The surface covered here is a patch of loops and short helical stretches on an SGNH hydrolase-type esterase domain-containing protein from Actinomycetes. The binder is a 70-residue minibinder that meets it mainly through its strands and loops. All structures and binding effects below are computed estimates that only experiments could confirm.

Target sequence: MTVLLLGDSNLVLLQNQHPDLMPVAFGADVESRAVGGAWSGSLRGQVGDRNPAAYDAVVLSIGSSDSHPDYSSSPDLFRENVTRELERGGRWVALVPPGVARAHGPFDTGEVNALIKEYAAVLAELVTTHGGTAIEVRAVTDRLGSAAFDPDGRHLSRATYEALVPQIAAALDTMSR

Starting binder sequence: MTIEEEAVEKVIKKLEKKGIKMVPPNEVRIYKTDGDDYIIYFFFITPEQRVEAEVEVDGNDKILDIDLYF

Predicted complex (target, then binder):
Amino acid sequence: MTVLLLGDSNLVLLQNQHPDLMPVAFGADVESRAVGGAWSGSLRGQVGDRNPAAYDAVVLSIGSSDSHPDYSSSPDLFRENVTRELERGGRWVALVPPGVARAHGPFDTGEVNALIKEYAAVLAELVTTHGGTAIEVRAVTDRLGSAAFDPDGRHLSRATYEALVPQIAAALDTMSR
Amino acid sequence: MTIEEEAVEKVIKKLEKKGIKMVPPNEVRIYKTDGDDYIIYFFFITPEQRVEAEVEVDGNDKILDIDLYF
């Protein structure tokens, strides 16, 4: 199984901080284009000349950076950016972003979480309406509470990845049928 | 070496340890807080990445904390 990884720090940190979990989640044949701080506008460049349909699956994590209160993004732009890549074909699994325990900088955590929830809903809708699978990371982070995040209150803890990895593997196994 | 130069070097090293490759910052902002303490914000904004760092510094130019957004 060949898996393409796209998107943001939620995948990058899994790769770099928890490399032992990578083969459990994705198997042995993984190509990653994810970069920390990626937003939906980054996806076109990450895919580039690749054909998503040539991979057995594409795993996407995106939306957290689009939720930044000061940077230009919108539900319409997010939808356009994600839809453009989904329409190229392939079998998609989305890691739908959770809320955070603590917003960055001067921002209010409740306001940031309202934005994340909006982009998360769009991502889940887009992926499922294109025949893919959406994994709600919030279900895991809500269950784990404060243990869900690193001390910064935003990036996922190892405990969260350990809970997510079986769900990712199961989604990919279903697609390999 | 200025405190700004020291701070950005430490920010880039912390990001590299997390596997986040960086270009030089495209914007720096400095804000005074209580007494002589202050915060340095670094912005690493490209078409591909939106990364920020918040560096808390005391009045003796000692780095107290680094918080990363990525």
């Amino acid at each position: 199984m060949t898996v393409l990884l796209l998107g943001d720090s939620n995948l990058v940190l899994l790769q770099n901080q928890h490399p032992d979990l990578m083969p459990v989640a994705f198997g042995a044949d993984v190509e990653s284009r994810a970069v920390g701080g990626a937003w939906s506008g980054s996806l076109r460049g990450q895919v580039g000349d690749r054909n998503p349909a040539a991979y057995d699956a594409v795993v996407l994590s995106i939306g957290s950076s689009d939720s930044h209160p000061d940077y230009s993004s919108s539900p319409d732009l997010f939808r356009e950016n994600v839809t453009r890549e989904l329409e190229r074909g392939g079998r998609w699994v989305a890691l739908v972003p959770p809320g955070v325990a603590r917003a960055h900088g001067p921002f209010d955590t409740g306001e940031v979480n309202a934005l994340i929830k909006e982009y998360a809903a769009v991502l889940a809708e887009l992926v499922t309406t294109h025949g893919g699978t959406a994994i709600e990371v919030r279900a895991v982070t809500d269950r784990l509470g404060s243990a869900a995040f690193d001390p910064d209150g935003r990036h996922l803890s190892r405990a969260t990845y350990e809970a997510l990895v079986p769900q990712i593997a199961a989604a990919l196994d279903t697609m390999s049928r | 070496m200025t405190i700004e130069e020291e701070a950005v070097e430490k920010v880039i090293k912390k990001l590299e340890k997390k596997g986040i490759k960086m270009v030089p910052p495209n914007e720096v902002r400095i804000y005074k807080t209580d007494g002589d303490d202050y915060i340095i914000y670094f912005f690493f904004i490209t078409p591909e990445q939106r990364v920020e760092a918040e560096v808390e510094v005391d009045g003796n130019d000692k780095i107290l904390d680094i918080d990363l957004y990525f």

Each design modifies the best design so far and is compared with it. Substitutions are always in the binder.

## Design 1: Glu48Met

Glu48, in the loop before strand 3, hydrogen-bonds through its backbone to the target's Ser42. When Glu48Met is applied, contact with the target should weaken sharply, and no reliable pose emerges. Methionine can offer the same backbone bond, so the contacts do not explain the loss.

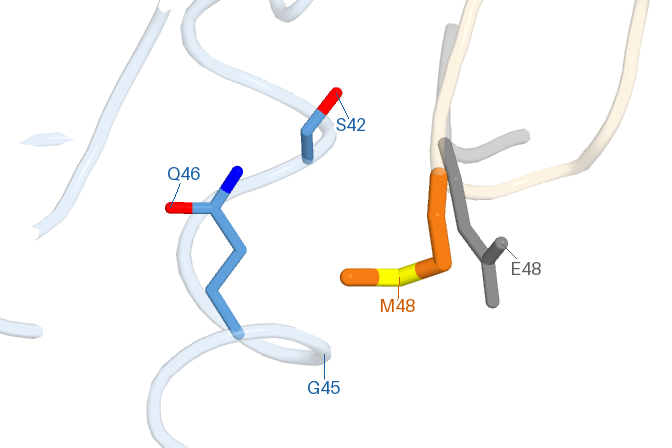
Glu48Met near the target's Ser42, Gly45 and Gln46, with the old side chain in gray, the new one in orange and target residues in blue. Here and below, any dashes link polar atoms that lie close in one sampled model; a bond that most other predictions lack is treated as absent in the text.

## Design 2: Pro47Glu/Arg50Lys/Glu52Asp/Asp58Asn

The backbone of loop residue Pro47 bonds to the target's Trp39. On strand 3, Arg50 pairs backbones with the target's Gly37, packs against Trp39 and Tyr71, and bonds to the Ser72 backbone, while Glu52 hydrogen-bonds to His68 and Tyr71. Asp58, in a loop, has no lasting contact.

Predicted binding with these substitutions worsens greatly, leaving no dependable placement. Shortening two neighbors on strand 3 may pull their polar groups out of reach, but no single change can be blamed.

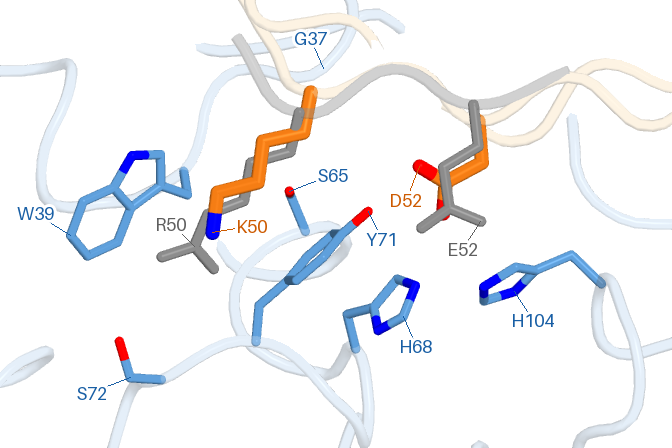
Arg50Lys and Glu52Asp overlaid on the earlier pose, near the target's Gly37, Trp39, His68 and Tyr71.

## Design 3: Asp67Glu

Asp67, on strand 4, forms a salt bridge with the target's Arg154. In the Asp67Glu variant, the modelled bond with the target is far weaker than in the best design so far, and the pose is uncertain. The charge is unchanged, so the extra methylene probably fits this arrangement poorly.

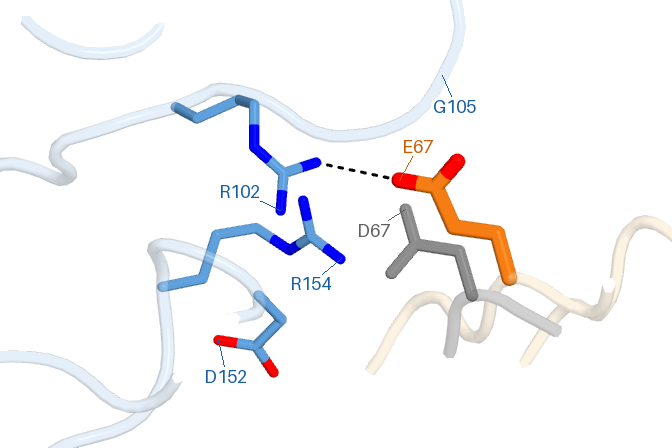
Asp67Glu beside the target's Arg102, Asp152 and Arg154.

## Design 4: Asp67Lys

This substitution reverses the charge of the same partner of the target's Arg154. Under Asp67Lys, the computed affinity of this binder moves far downward, with no convincing pose. Lysine could repel the arginine, but since glutamate also fares badly, length may matter as well as charge.

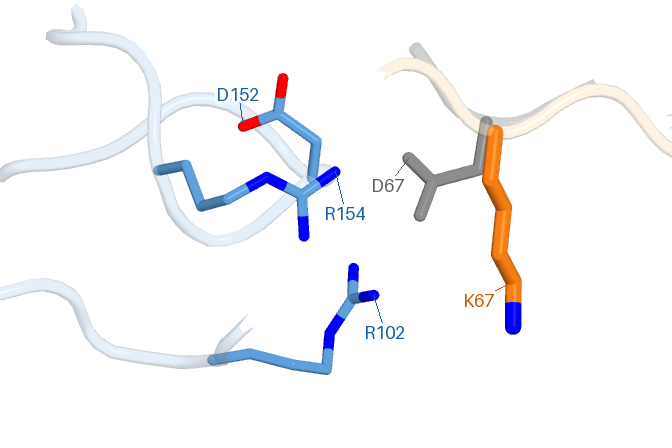
Asp67Lys overlaid on the earlier pose, beside the target's Arg102, Asp152 and Arg154.

## Design 5: Phe70Val

The C-terminal Phe70 rests against the target's Ser9, Leu13 and His155, and its backbone bonds to Ser9 and His155. When Phe70Val is applied, contact with the target should weaken greatly, and the binder finds no clear position. Valine is probably too small to cover the surface that the ring does.

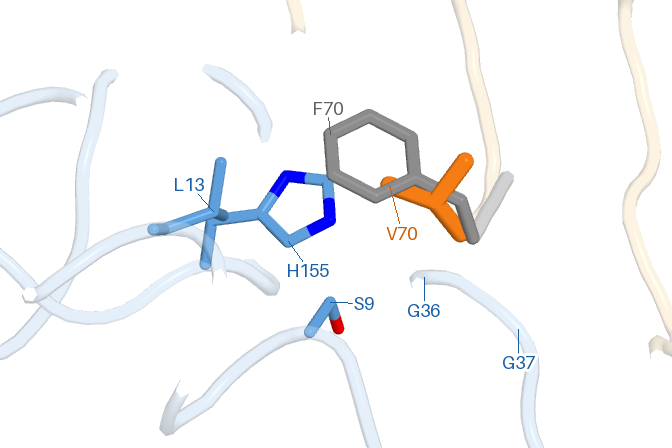
Phe70Val among the target's Ser9, Leu13, Gly36 and His155.

## Design 6: Tyr69Phe

Tyr69, on strand 4, lies against the target's His68 and His104. Predicted binding with Tyr69Phe worsens. Phenylalanine still touches both histidines, so the contacts leave this unexplained, though the hydroxyl may suit their polar surroundings.

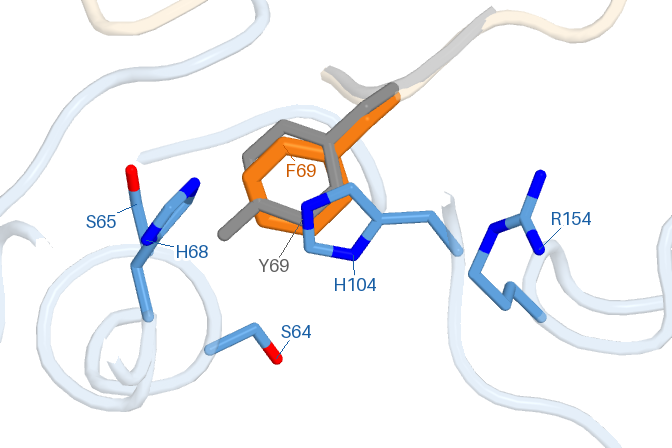
Tyr69Phe near the target's His68, His104 and Arg154.

## Design 7: Tyr69Ser

Here the tyrosine beside the target's two histidines gives way to a small side chain that also bears a hydroxyl. In the Tyr69Ser variant, the expected bond with the target is weaker than in the best design so far.

Serine keeps His104 but loses His68. The binder's Glu52 and Asp67 gain contacts with His104, while its Lys18 leaves the target's Leu13. Together, the two variants suggest that the position benefits from both ring and hydroxyl.

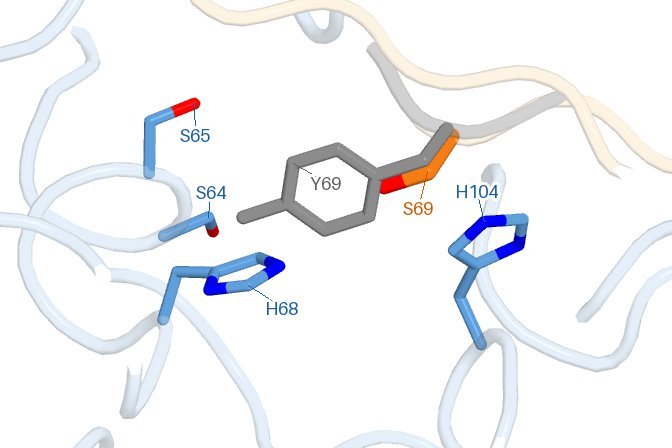
Tyr69Ser near the target's Ser65, His68 and His104.

## Design 8: Pro24Lys/Ile45Lys/Pro47Glu/Arg50Lys

Loop residue Pro24 makes no stable contact, and Ile45, on strand 2, packs against the target's Tyr71. Pro47 bonds to Trp39, and Arg50 spans Gly37, Trp39, Tyr71 and Ser72. Under these substitutions, the predicted affinity moves steeply downward, and no trustworthy pose remains. Altering two of Tyr71's partners at once may be costly, although the four effects cannot be separated.

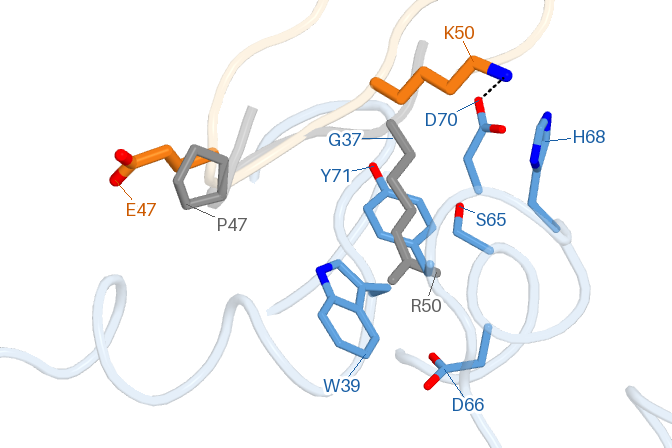
Arg50Lys and Pro47Glu near the target's Gly37, Trp39 and Tyr71.

## Design 9: Lys17Glu/Glu27Ser/Ile45Pro/Arg50Lys

The backbone of Lys17, in helix 1, bonds to the target's Gln17, while Glu27, on strand 1, has no regular partner. Ile45 and Arg50 both touch the target's Tyr71. When these substitutions are applied, contact with the target should weaken.

The binder shifts. Glu17 and Pro45 make no lasting contact, Lys50 keeps Gly37 and Tyr71 but loses Trp39, and the Asp67 salt bridge breaks. Ser27 bonds to the target's Asp70, and the binder's Arg29 reaches Asp70, Pro106 and Phe107. The losses apparently outweigh these gains, and proline may also distort strand 2.

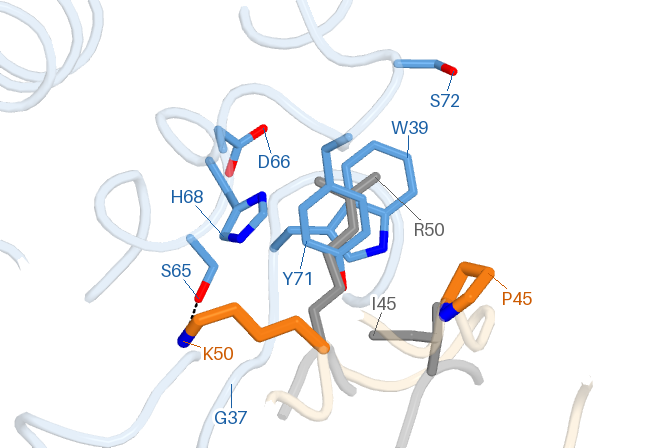
Arg50Lys and Ile45Pro near the target's Gly37, Trp39, Ser65 and Tyr71.

## Design 10: Arg50Phe

Arg50, which touches the target's Gly37, Trp39, Tyr71 and Ser72, is now replaced on its own. Modelled binding with Arg50Phe worsens.

Phenylalanine keeps the backbone pairing with Gly37 and packs against His68 and Tyr71, but loses Trp39 and Ser72. Arginine's mix of packing and hydrogen bonding probably suits this site better. The pose also shifts, letting the binder's Arg29 pair with the target's Asp70 but bringing the binder's Glu27 close to that same negative charge.

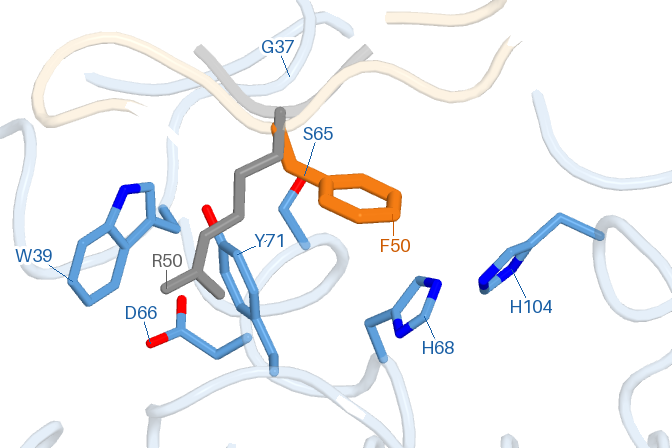
Arg50Phe among the target's Gly37, Trp39, His68 and Tyr71.

## Design 11: Glu27Val

Glu27, on strand 1, has no consistent target contact in the starting pose. In the Glu27Val variant, the predicted bond with the target is stronger than in the best design so far, and the substitution is carried forward.

Val27 only grazes the target's Asp70, but the binder repositions. Its Arg29 forms a salt bridge with Asp70 and packs against Pro106, and its Asn26 meets Tyr71. Contacts from the binder's Lys18, Ile20 and Pro47 to Leu13, Gly36 and Trp39, respectively, are lost. Removing a negative charge probably lets strand 1 settle beside Asp70, consistent with the salt bridge seen alongside Ser27 and the close like charges in design 10.

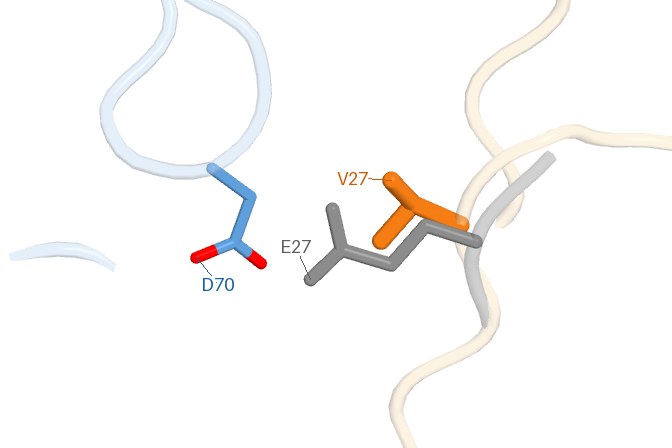
Glu27Val beside the target's Asp70, with the old binder overlaid on the new pose.

## Design 12: Phe43Tyr

In the current pose, Phe43 on strand 2 packs against the target's His68 and Tyr71. Under Phe43Tyr, the computed affinity does not move appreciably, and Phe43 stays. Tyrosine keeps both contacts and adds a hydrogen bond to the target's Ser65 backbone. That bond may only repay the cost of taking the hydroxyl out of water.

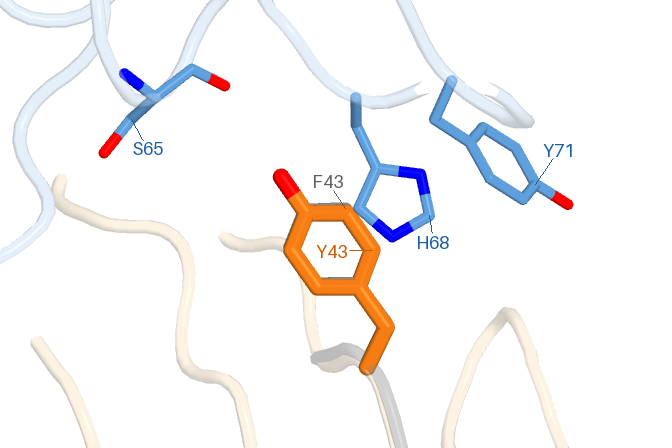
Phe43Tyr beside the target's Ser65, His68 and Tyr71.

## Design 13: Tyr31Glu

Tyr31, on strand 1, covers the target's Gly105 and Pro106. When Tyr31Glu is applied, contact with the target should weaken markedly.

Glutamate holds no contact, and the binder's Tyr41 loses the target's His68 and Phe107, despite a few gains elsewhere. A flat ring probably suits the glycine-proline surface far better than a carboxylate, and may also brace Tyr41.

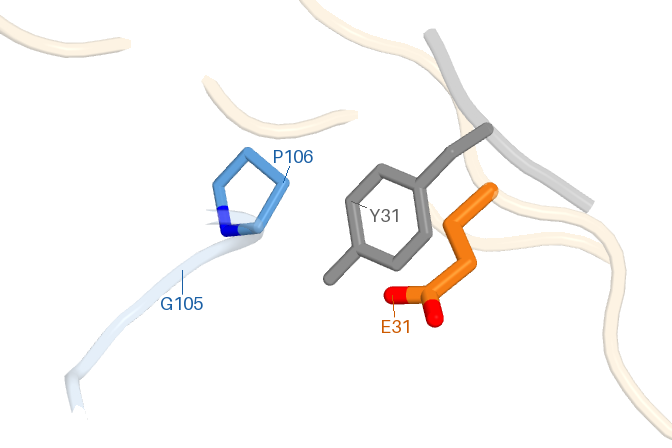
Tyr31Glu beside the target's Gly105 and Pro106.

## Design 14: Ile45Val

Ile45, on strand 2, sits against the target's Tyr71. Predicted binding with Ile45Val improves, making this the best design so far. Valine keeps that contact, and the binder's Val27 now reaches the target's His68. Dropping one carbon while staying nonpolar and strand-friendly may let the sheet sit closer.

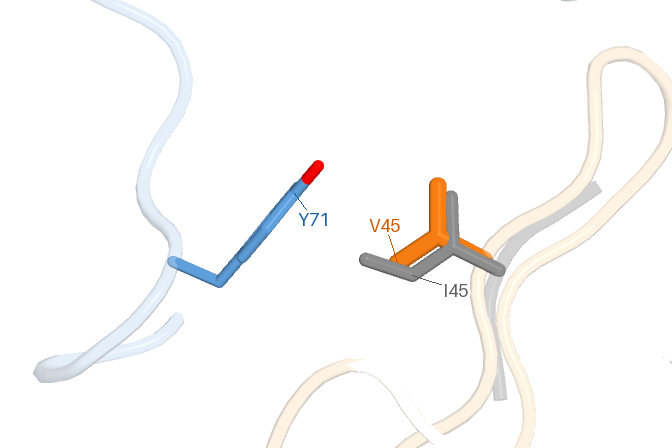
Ile45Val beside the target's Tyr71.

## Design 15: Arg29Lys

Arg29, on strand 1, forms a salt bridge with the target's Asp70 and packs against Pro106 and Phe107. In the Arg29Lys variant, the modelled bond with the target is about as strong as in the best design so far, which keeps Arg29. Lysine preserves all three contacts, suggesting that a positive charge on a long side chain is enough.

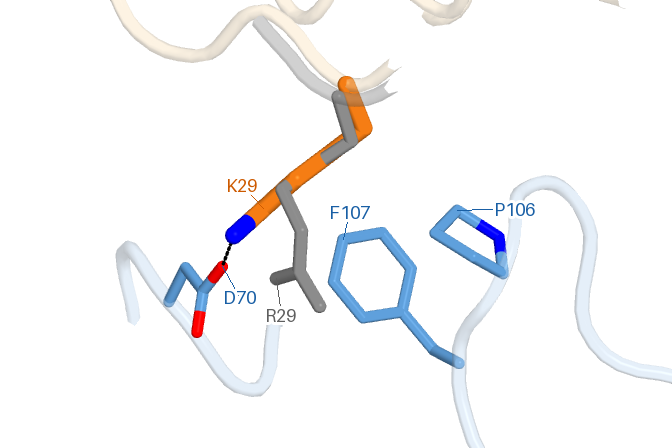
Arg29Lys beside the target's Asp70, Pro106 and Phe107.

## Design 16: Tyr41Ser/Phe43Leu/Val45Asn/Gln49Leu

On strand 2, Tyr41 hydrogen-bonds to the target's His68 and packs along His104 to Phe107, Phe43 touches His68 and Tyr71, and Val45 touches Tyr71. Gln49, on strand 3, lies against the target's Val35 and Gly37 and bonds to the Gly36 backbone. Under these substitutions, the expected affinity moves far downward.

Ser41 loses all of the tyrosine's contacts, and Leu49 loses the hydrogen bond. Leu43 and Asn45 keep their partners, with Asn45 adding a bond to Tyr71, but the binder's Asn26 and Val27 lose packing. Removing the Tyr41 ring is a plausible cause, though it is not tested alone.

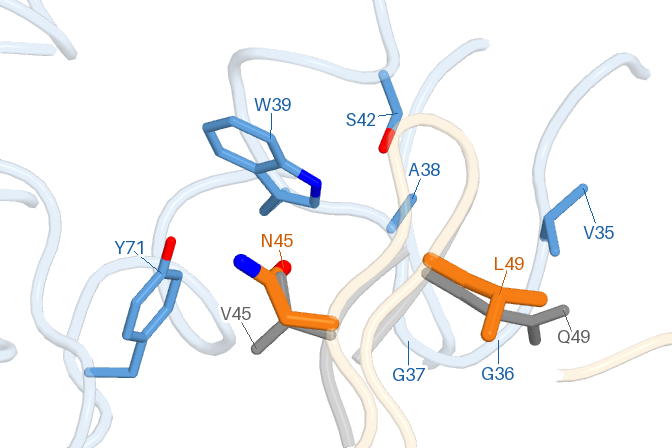
Gln49Leu and Val45Asn near the target's Val35, Gly36, Gly37 and Tyr71.

## Design 17: Asn26Val/Pro47Glu/Glu56Phe/Phe70Tyr

Asn26, on strand 1, hydrogen-bonds to and packs against the target's Tyr71. In this pose the Pro47 backbone bonds to the target's Ser42, and Phe70 rests on Gly36. Glu56, on strand 3, has no steady partner. When these substitutions are applied, contact with the target should strengthen, and all four are kept.

Val26 retains the packing on Tyr71, though Val27 loses its own. Glu47 keeps the Ser42 bond, and Phe56 makes no lasting contact. Tyr70 stays on Gly36 and adds a backbone bond to His155. That bond and a more nonpolar neighbor for Tyr71 may help, but no substitution can be credited alone. Pro47Glu also appears in designs 2 and 8, so it is evidently tolerable in at least some settings.

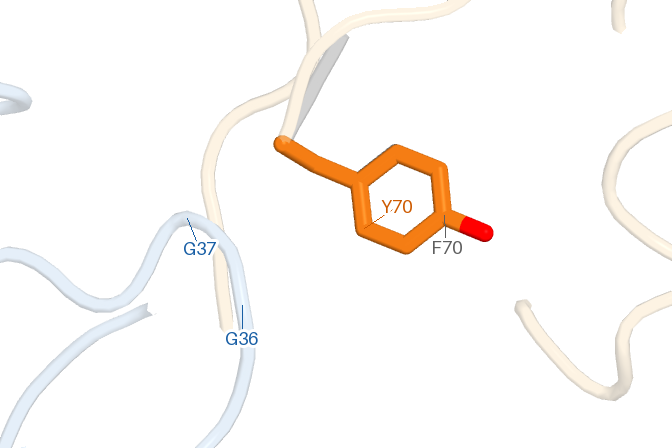
Phe70Tyr beside the target's Gly36 and Gly37.

## Final design

Design 17 is the best overall, carrying Asn26Val/Glu27Val/Ile45Val/Pro47Glu/Glu56Phe/Phe70Tyr. It is predicted to bind far better than the starting binder, with a confidently modelled interface.

Final binder sequence: MTIEEEAVEKVIKKLEKKGIKMVPPVVVRIYKTDGDDYIIYFFFVTEEQRVEAEVFVDGNDKILDIDLYY

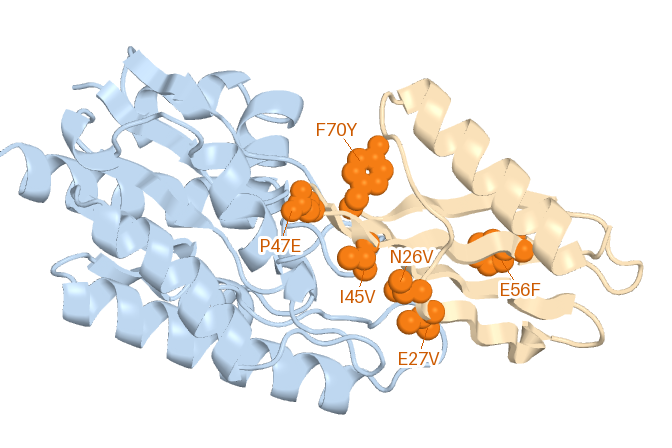
The final complex, with the target in pale blue, the binder in pale orange and side chains that differ from the start as orange spheres.

## What this target wants

The predictions favor a sheet that covers the target's His68 and Tyr71 with nonpolar side chains: valines at binder positions 26, 27 and 45, and phenylalanine or tyrosine at 43. The target's loop from His104 to Phe107 is best served by the binder's Tyr31, Tyr41 and Tyr69. Beside the target's Asp70, the models prefer arginine or lysine at 29 and no negative charge at 27.

The binder's Arg50 pairs backbones with the target's Gly37 and reaches Trp39, Ser65, Tyr71 and Ser73, while Gln49 bonds to Gly36 and position 70 favors an aromatic ring. The target's Arg154 takes an acidic partner, which is the binder's Asp67 at the start and Glu52 at the end.

The predictions argue against replacing the contacting rings with small or charged side chains, removing the Tyr69 hydroxyl, or exchanging Arg50. In the starting pose they also disfavor methionine at 48 and a longer side chain of either charge at 67.